A nanobody against a DUF4180 domain-containing protein

How does a binder grip a surface where greasy side chains lie among long, charged ones? That is the problem at this largely helical site on a DUF4180 domain-containing protein from Alphaproteobacteria. Leucine and tyrosine offer surface to bury, but the neighboring arginines, lysine and acidic residues need polar partners when they lose water.

The target sequence is: MSTYTLPAAGPPIATEDDARDVVGDALGQGAELVVIPVERLSPDFFRLGTGLAGAVLQKFTNYRLRVAIVGDISAYAAKSAPLRDFVRESNRRGEVRFLASEAEL

The starting nanobody is: QVQLQESGGGLVQAGGSLRLSCAASGYSVSLLIVGWYRQAPGKEREFVAAISVSGDTVYADSVKGRFTISRDNAKNTVYLQMNSLKPEDTAVYYCAAIRSSGDRRYYWGQGTQVTVSS

In silico complex, binder last:
């Protein structure tokens, strides 16, 4: 399985256009899995009412790219029952996974 | 078995236009995610554009605003309309597909040459 891992340093993914650029890079490498460090995601991604998580993640699933979001989201999850529910369901389905570390891949 | 056949390549002057076709057989293009890739001599293959089954599109920055990908389900064909062509667009263009479900294998065409003269 080919994997494209974004570096932790870099501009945040804050729009659908940002996600589209990552999808293009992944497709260019023939990747099947994209690994996104939490620090590469806009904080608005974790505020489900913004709609950003849905918009960004749909871009990846449209092209059959699996996603692993790697890092500590406990501060976000502590404040948001909808986010906790979203993360639980996302992990259960397995196409988009929230993981504490790359070791869990 | 998805089979893809590119056509429409050729020689064109800078600023000109070409339309590439990717005809699919053995499978409905309506169930495929289809992309265009290109490879210039001595370079790695690079992504150009893709279209999902829902009609969502993605473009490489180098072609955004100049190239348009589209799908015609009745003809089982995906197109790449290339406008405002530059010598840097010179390459062999390949279409590639992956099924929307099941097998994640990429299916590749044979390629069509595009040459843009200055």
């Amino acid at each position: 399985m080919s994997t494209y891992t974004l570096p932790a340093a870099g501009p945040p993914i804050a729009t659908e256009d940002d996600a589209r650029d990552v999808v293009g890079d992944a497709l260019g490498q023939g990747a099947e899995l994209v690994v996104i460090p939490v620090e590469r995601l806009s904080p608005d991604f974790f505020r489900l009412g913004t709609g950003l998580a849905g918009a960004v993640l749909q871009k990846f699933t449209n092209y059959r790219l699996r996603v692993a979001i790697v890092g500590d989201i406990s501060a976000y999850a502590a404040k948001s029952a909808p986010l906790r529910d979203f993360v639980r369901e996302s992990n259960r389905r397995g196409e988009v996974r929230f993981l504490a570390s790359e070791a869990e891949l | 078995q998805v089979q893809l056949q590119e056509s429409g390549g050729g020689l064109v002057q800078a600023g000109g236009s070409l339309r590439l076709s990717c005809a699919a057989s053995g499978y409905s293009v309506s169930l495929l995610i289809v992309g265009w890739y290109r490879q210039a001599p001595g370079k790695e293959r690079e992504f150009v554009a893709a279209i999902s089954v829902s009609g969502d599109t993605v473009y490489a920055d180098s072609v955004k605003g100049r190239f348009t990908i589209s799908r015609d389900n009745a003809k089982n064909t995906v197109y790449l309309q290339m406008n405002s062509l530059k010598p840097e667009d010179t390459a062999v263009y390949y279409c590639a597909a992956i099924r929307s479900s099941g097998d994640r294998r990429y299916y590749w065409g044979q390629g069509t040459q595009v040459t843009v003269s200055s």

Residues are numbered sequentially along each chain, not by an antibody convention, and CDR1 to CDR3 are the binder's variable loops. Every gain, loss and neutral effect here, like every structure, is computed rather than measured. Each mutant is made from the running best and compared with it.

What happens when the binder's CDR2 has arginine in place of Ile51, leucine in place of Ser54 and phenylalanine in place of Val58? Computed binding goes down sharply. Val58 originally rests against target Arg20 and Tyr63, while the other two only graze the target. The mutant has no reliable bound structure, so crowding by the larger side chains is only a possibility.

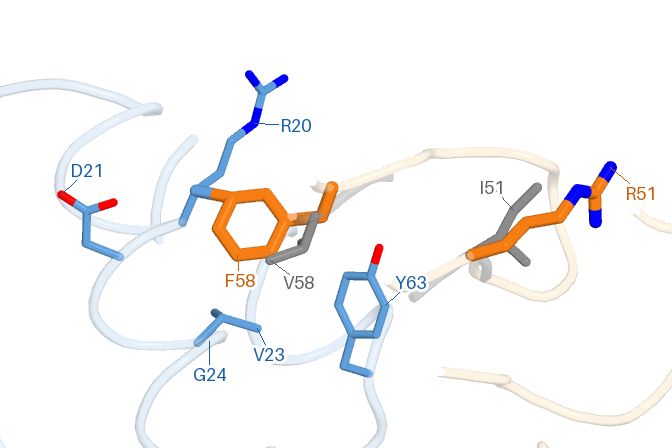
Phenylalanine in place of Val58 and arginine in place of Ile51 near target Arg20 and Tyr63, with old side chains gray, new ones orange and target residues blue. In every panel, a dashed line is a polar contact in that particular model; some don't hold up in repeat predictions, and the text doesn't count them.

What about serine in place of Ala50, asparagine in place of Arg99 and threonine in place of Ser100? Predicted affinity is much lower. In the starting binder, Ala50 lies against target Tyr63, and the Arg99 backbone hydrogen-bonds to target Arg64, which Ser100 only brushes. This mutant cannot be placed with confidence either, leaving the cause unresolved.

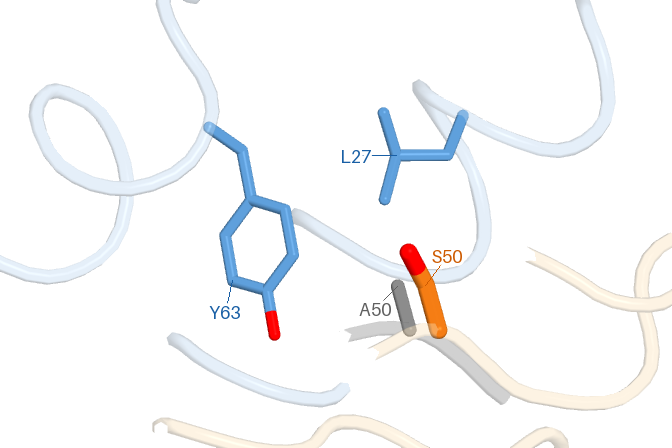
Serine in place of Ala50, beside target Leu27 and Tyr63.

How does the binder fare with arginine in place of Tyr106, in CDR3? The edit is predicted to be advantageous, and this mutant becomes the running best. The tyrosine hardly reaches target Leu27, and the arginine finds no consistent partner, so the contacts do not explain the gain.

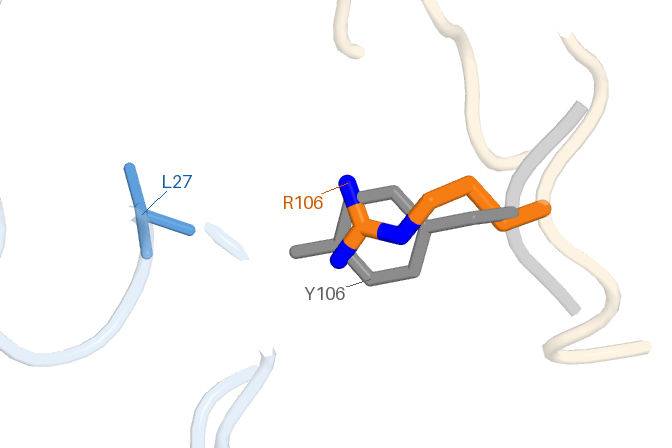
Arginine in place of Tyr106, near target Leu27.

What follows from glutamine in place of Thr57, proline in place of Arg99 and alanine in place of Ser100? Computed binding goes down, and the edits are dropped. The binder's backbone at position 57 keeps its hydrogen bond to target Tyr63 but loses the one to Arg20. Positions 99 and 100 meet target Arg64 as before, while binder Arg104 stops leaning on target Arg66. Either loss could contribute.

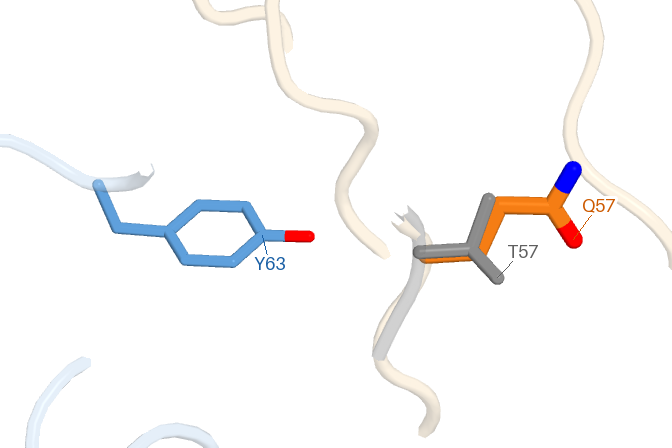
Glutamine in place of Thr57, beside target Tyr63.

What is the effect of alanine in place of Ser52, in CDR2? Predicted affinity is about the same, so serine stays. Both side chains sit against target Asn62 and Tyr63, suggesting that the hydroxyl adds little here, although binder Asp56 loses its close fit against Tyr63.

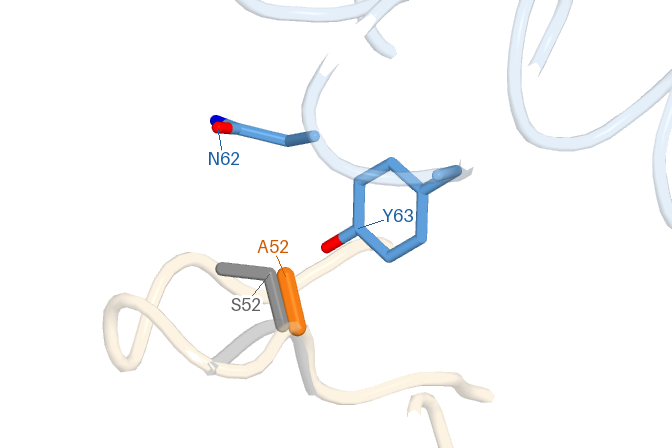
Alanine in place of Ser52, beside target Asn62 and Tyr63.

And aspartate in place of Ser54, in the same loop? The edit is predicted to be tolerated, with no clear gain, and is not kept. Either residue only skims target Asn62, so the added charge probably remains in water.

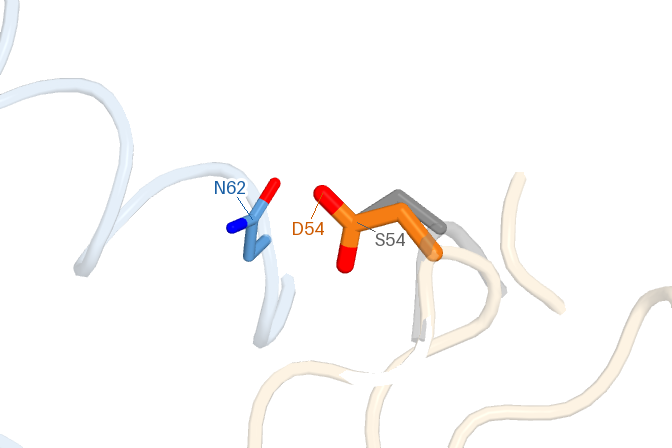
Aspartate in place of Ser54, near target Asn62.

What does isoleucine in place of Ser101 do in CDR3? Computed binding is essentially unchanged, and the running best stands. Like serine, isoleucine makes only glancing contact with target Arg64, and its extra hydrocarbon apparently finds nowhere to bury itself.

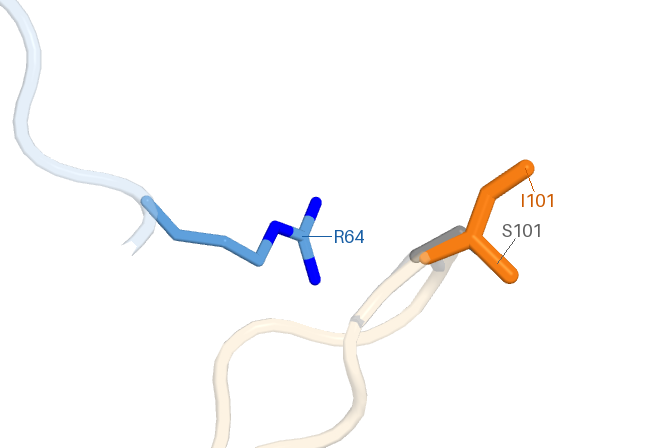
Isoleucine in place of Ser101, near target Arg64.

How does a mutant do with threonine in place of Ala50, glutamate in place of Ser52 and glycine in place of Asp103? The set is computed to be strongly unfavorable. Positions 50 and 52 still meet target Tyr63, but position 103 loses its backbone hydrogen bond to target Arg64. Binder Ile33, Phe47 and Asp56 also lose their snug fits against target Tyr63, Gly24 and Lys59, respectively. Larger CDR2 residues may wedge the surfaces apart, or glycine may loosen CDR3.

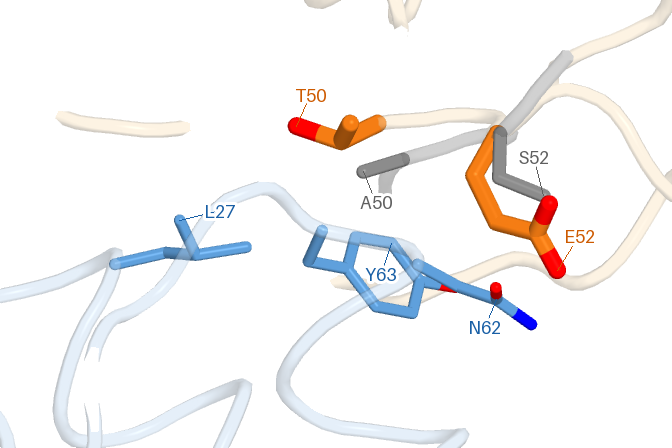
Glutamate in place of Ser52 and threonine in place of Ala50, with target Leu27, Asn62 and Tyr63.

What comes of aspartate in place of Ser54, glutamine in place of Thr57 and proline in place of Arg99? Computed binding goes up, and all three are carried forward. The contacts offer no clear reason: binder Asp54 only skims target Asn62, position 57 loses its backbone hydrogen bonds to target Arg20 and Tyr63, and Pro99 retains the backbone bond to target Arg64. Proline might stiffen CDR3, but the same glutamine and proline fare worse in the earlier mutant with Ser54 and Ala100, so the combination seems to matter.

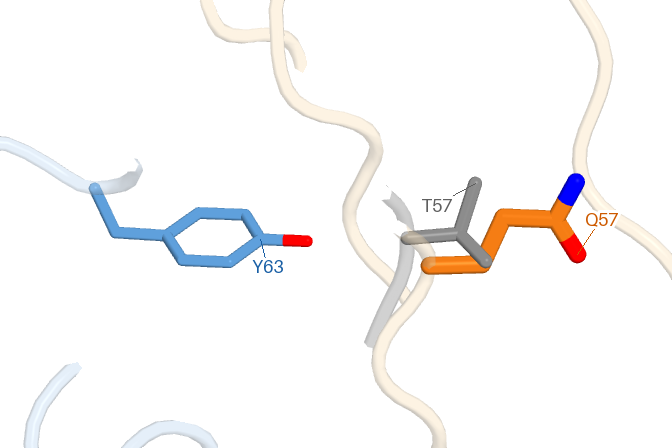
Glutamine in place of Thr57, with target Tyr63.

What if the binder now has tyrosine in place of Arg106? Predicted affinity is lower, so arginine stays. Both residues only brush target Leu27. Elsewhere in CDR3, Ile98 settles against target Arg64 while Asp103 loses its backbone hydrogen bond to it, hinting that position 106 acts through the shape of the loop.

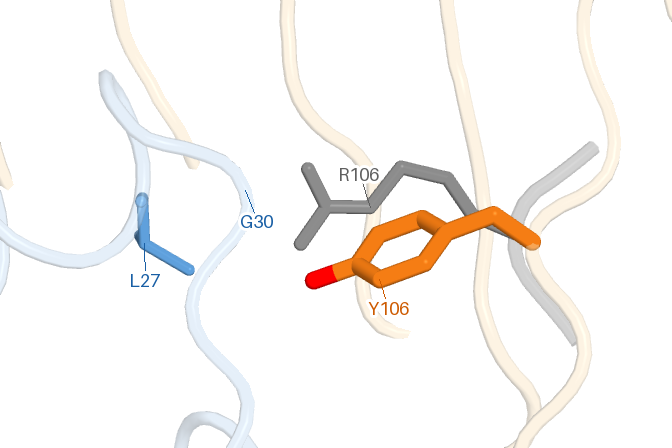
Tyrosine in place of Arg106, near target Leu27 and Gly30.

How does glutamine in place of Gly102 turn out? It is predicted to be severely damaging. The binder's backbone hydrogen bonds to target Arg64 shift from positions 102 and 103 to Ser100 and Ser101. Glycine can adopt backbone angles that strain other residues, and this turn of CDR3 may depend on that freedom.

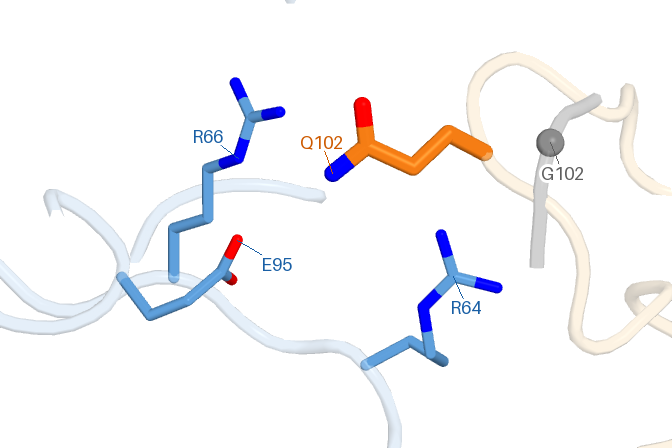
Glutamine in place of Gly102 near target Arg64, Arg66 and Glu95, with the old binder laid onto the new pose.

What about tryptophan in place of Asp56, glutamate in place of Ser101 and aspartate in place of Arg104? Computed binding goes far down, and no dependable complex emerges. In the running best, Asp56 forms salt bridges with target Arg20 and Lys59 and hydrogen-bonds to Tyr63, while binder Arg104 pairs with target Glu95. Removing one charge and reversing the other plausibly breaks these pairings, though the edits cannot be judged separately.

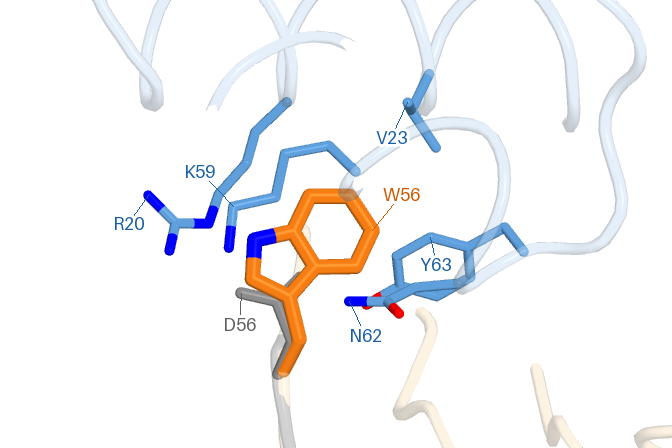
Tryptophan in place of Asp56 near target Arg20, Lys59 and Tyr63, with the mutant laid onto the earlier design's pose.

What happens with alanine in place of Val58, aspartate in place of Ser101 and serine in place of Gly102? Predicted affinity is far lower. Binder Ala58 still meets target Arg20 and Tyr63, and CDR2 even gains backbone hydrogen bonds to them. In CDR3, Ser102 keeps the backbone bond to target Arg64, but Asp103 loses its own. A disturbed turn or reduced burial at position 58 could be responsible.

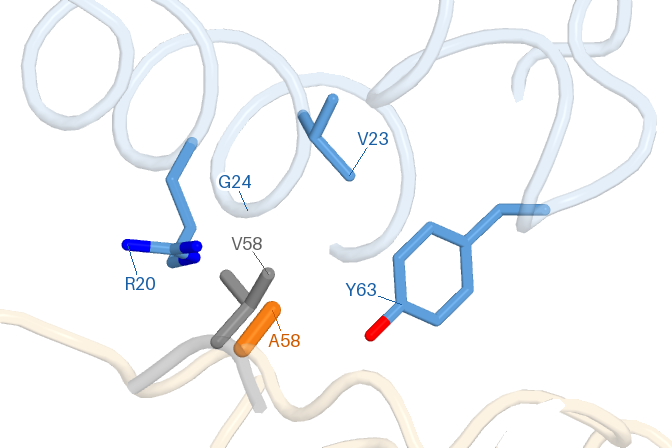
Alanine in place of Val58, with target Arg20, Val23, Gly24 and Tyr63.

And with asparagine in place of Asp54, leucine in place of Ser101 and tyrosine in place of Arg104? This mutant is computed to be highly unfavorable. Binder Asn54 gains a hydrogen bond to target Asn62, and Leu101 stays peripheral. Tyr104 lies against target Glu32 and Arg64 and still bonds to the latter's backbone, but the salt bridge to Glu95 and the contact with Arg66 are gone. The lost charge pair is a plausible cause, though it is not tested alone.

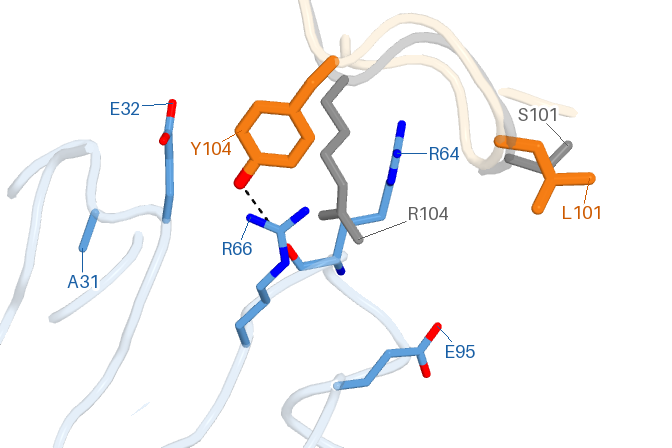
Tyrosine in place of Arg104 and leucine in place of Ser101, with target Glu32, Arg64, Arg66 and Glu95.

What does arginine in place of Ser52 do? Computed binding goes down steeply, with no trustworthy bound arrangement. The binder's serine sits directly against target Asn62 and Tyr63, where a long, charged side chain probably has no room.

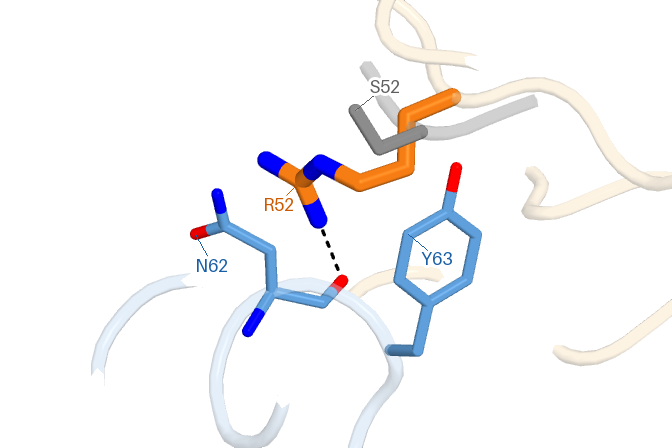
Arginine in place of Ser52, beside target Asn62 and Tyr63.

How does alanine in place of Ser52 fare in the present running best? Predicted affinity is higher, and the edit is kept. Alanine rests on target Tyr63 and no longer on Asn62. Binder Ile98 gains contact with target Arg64, while binder Phe47 parts from target Gly28. A small nonpolar group may suit the tyrosine ring, but the same edit is neutral earlier, so its benefit appears to depend on the changes adopted in between.

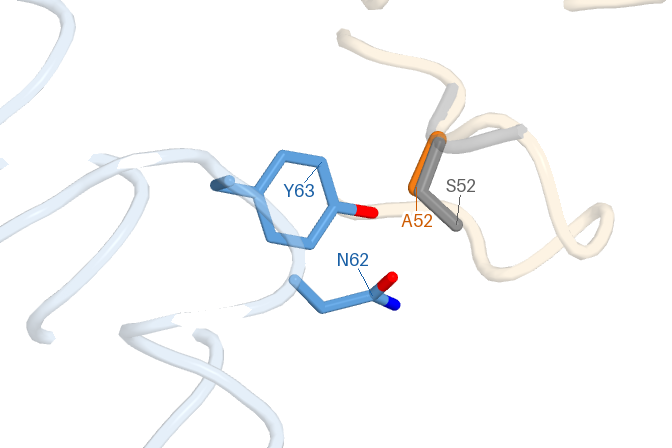
Alanine in place of Ser52, with target Asn62 and Tyr63.

What is the result of phenylalanine in place of Gly102? The edit is predicted to be very damaging. The binder's backbone hydrogen bond to target Arg64 moves from position 102 to Ser101, and Arg106 loses a hydrogen bond that it makes in the running best to the backbone of target Leu27. As with glutamine, adding a side chain seems to reshape the turn.

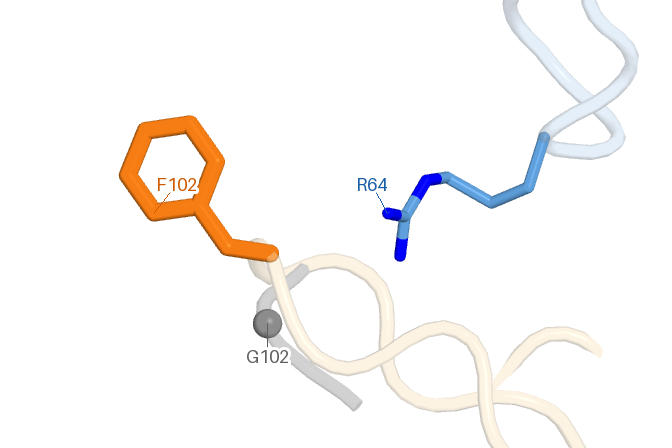
Phenylalanine in place of Gly102, near target Arg64.

What about threonine in place of Gln57, threonine in place of Ser101 and tyrosine in place of Arg106? Computed binding goes down. Binder positions 57 and 101 keep their contacts, and Phe47 regains target Gly28, but Tyr106 lacks the arginine's hydrogen bond to the backbone of target Leu27. The result agrees with the earlier single edits at position 106, although the threonines may also contribute.

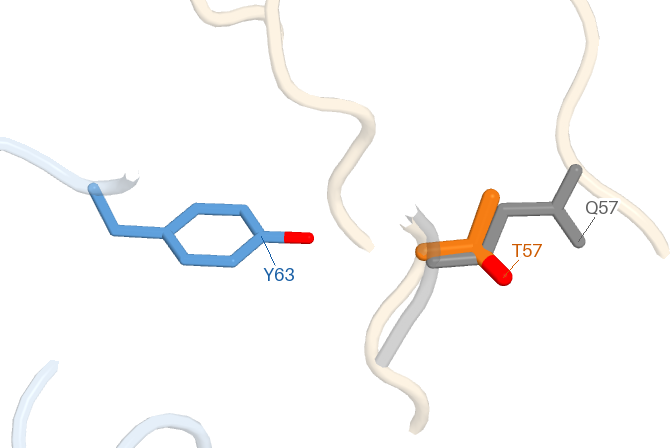
Threonine in place of Gln57, beside target Tyr63.

How does the binder respond to valine in place of Ala50? The edit is computed to be unfavorable, and alanine stays. Valine keeps the contact with target Tyr63 and also reaches Leu27, so no lost contact accounts for the result. Its branched side chain may be too bulky for this spot.

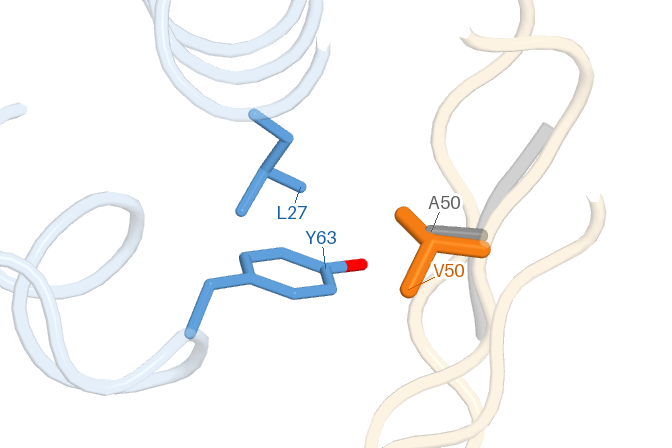
Valine in place of Ala50, beside target Leu27 and Tyr63.

The best design overall has alanine in place of Ser52, aspartate in place of Ser54, glutamine in place of Thr57, proline in place of Arg99 and arginine in place of Tyr106. Its predicted affinity is much higher than that of the starting nanobody, and its interface is modelled with confidence.

Its sequence is: QVQLQESGGGLVQAGGSLRLSCAASGYSVSLLIVGWYRQAPGKEREFVAAIAVDGDQVYADSVKGRFTISRDNAKNTVYLQMNSLKPEDTAVYYCAAIPSSGDRRRYWGQGTQVTVSS

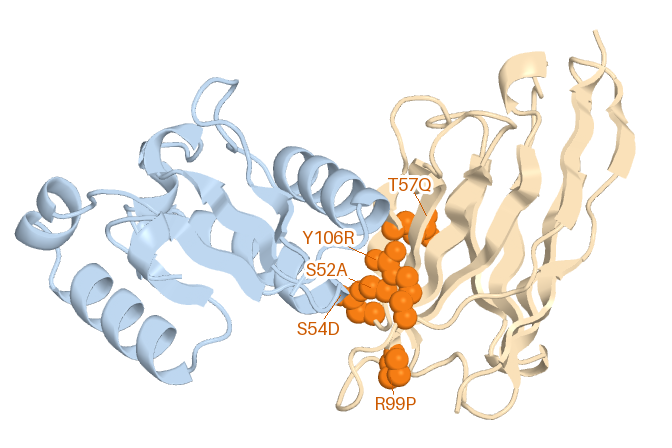
The whole final complex, with the target pale blue, the binder pale orange and side chains that differ from the start as orange spheres.

What, then, does this target want from a binder? The predictions favor a close nonpolar fit around target Tyr63, supplied by binder Ile33, Ala50, Ala52 and Val58, with framework Phe47 covering target Gly24 and Leu27. Around that patch they favor matched charges: binder Asp56 with target Arg20 and Lys59, and binder Arg104 with target Glu95, although those two positions are edited only in combinations. In the final model, binder Lys64 also pairs with target Asp21, and binder Asp54 hydrogen-bonds to target Asn62.

Target Arg64 is held largely by the CDR3 backbone at Pro99, Gly102 and Asp103, and in that loop the predictions prefer glycine at 102 and arginine over tyrosine at 106. They argue against larger side chains at binder positions 50 and 52, against replacing Gly102, and against combinations that give up the charges of Asp56 or Arg104.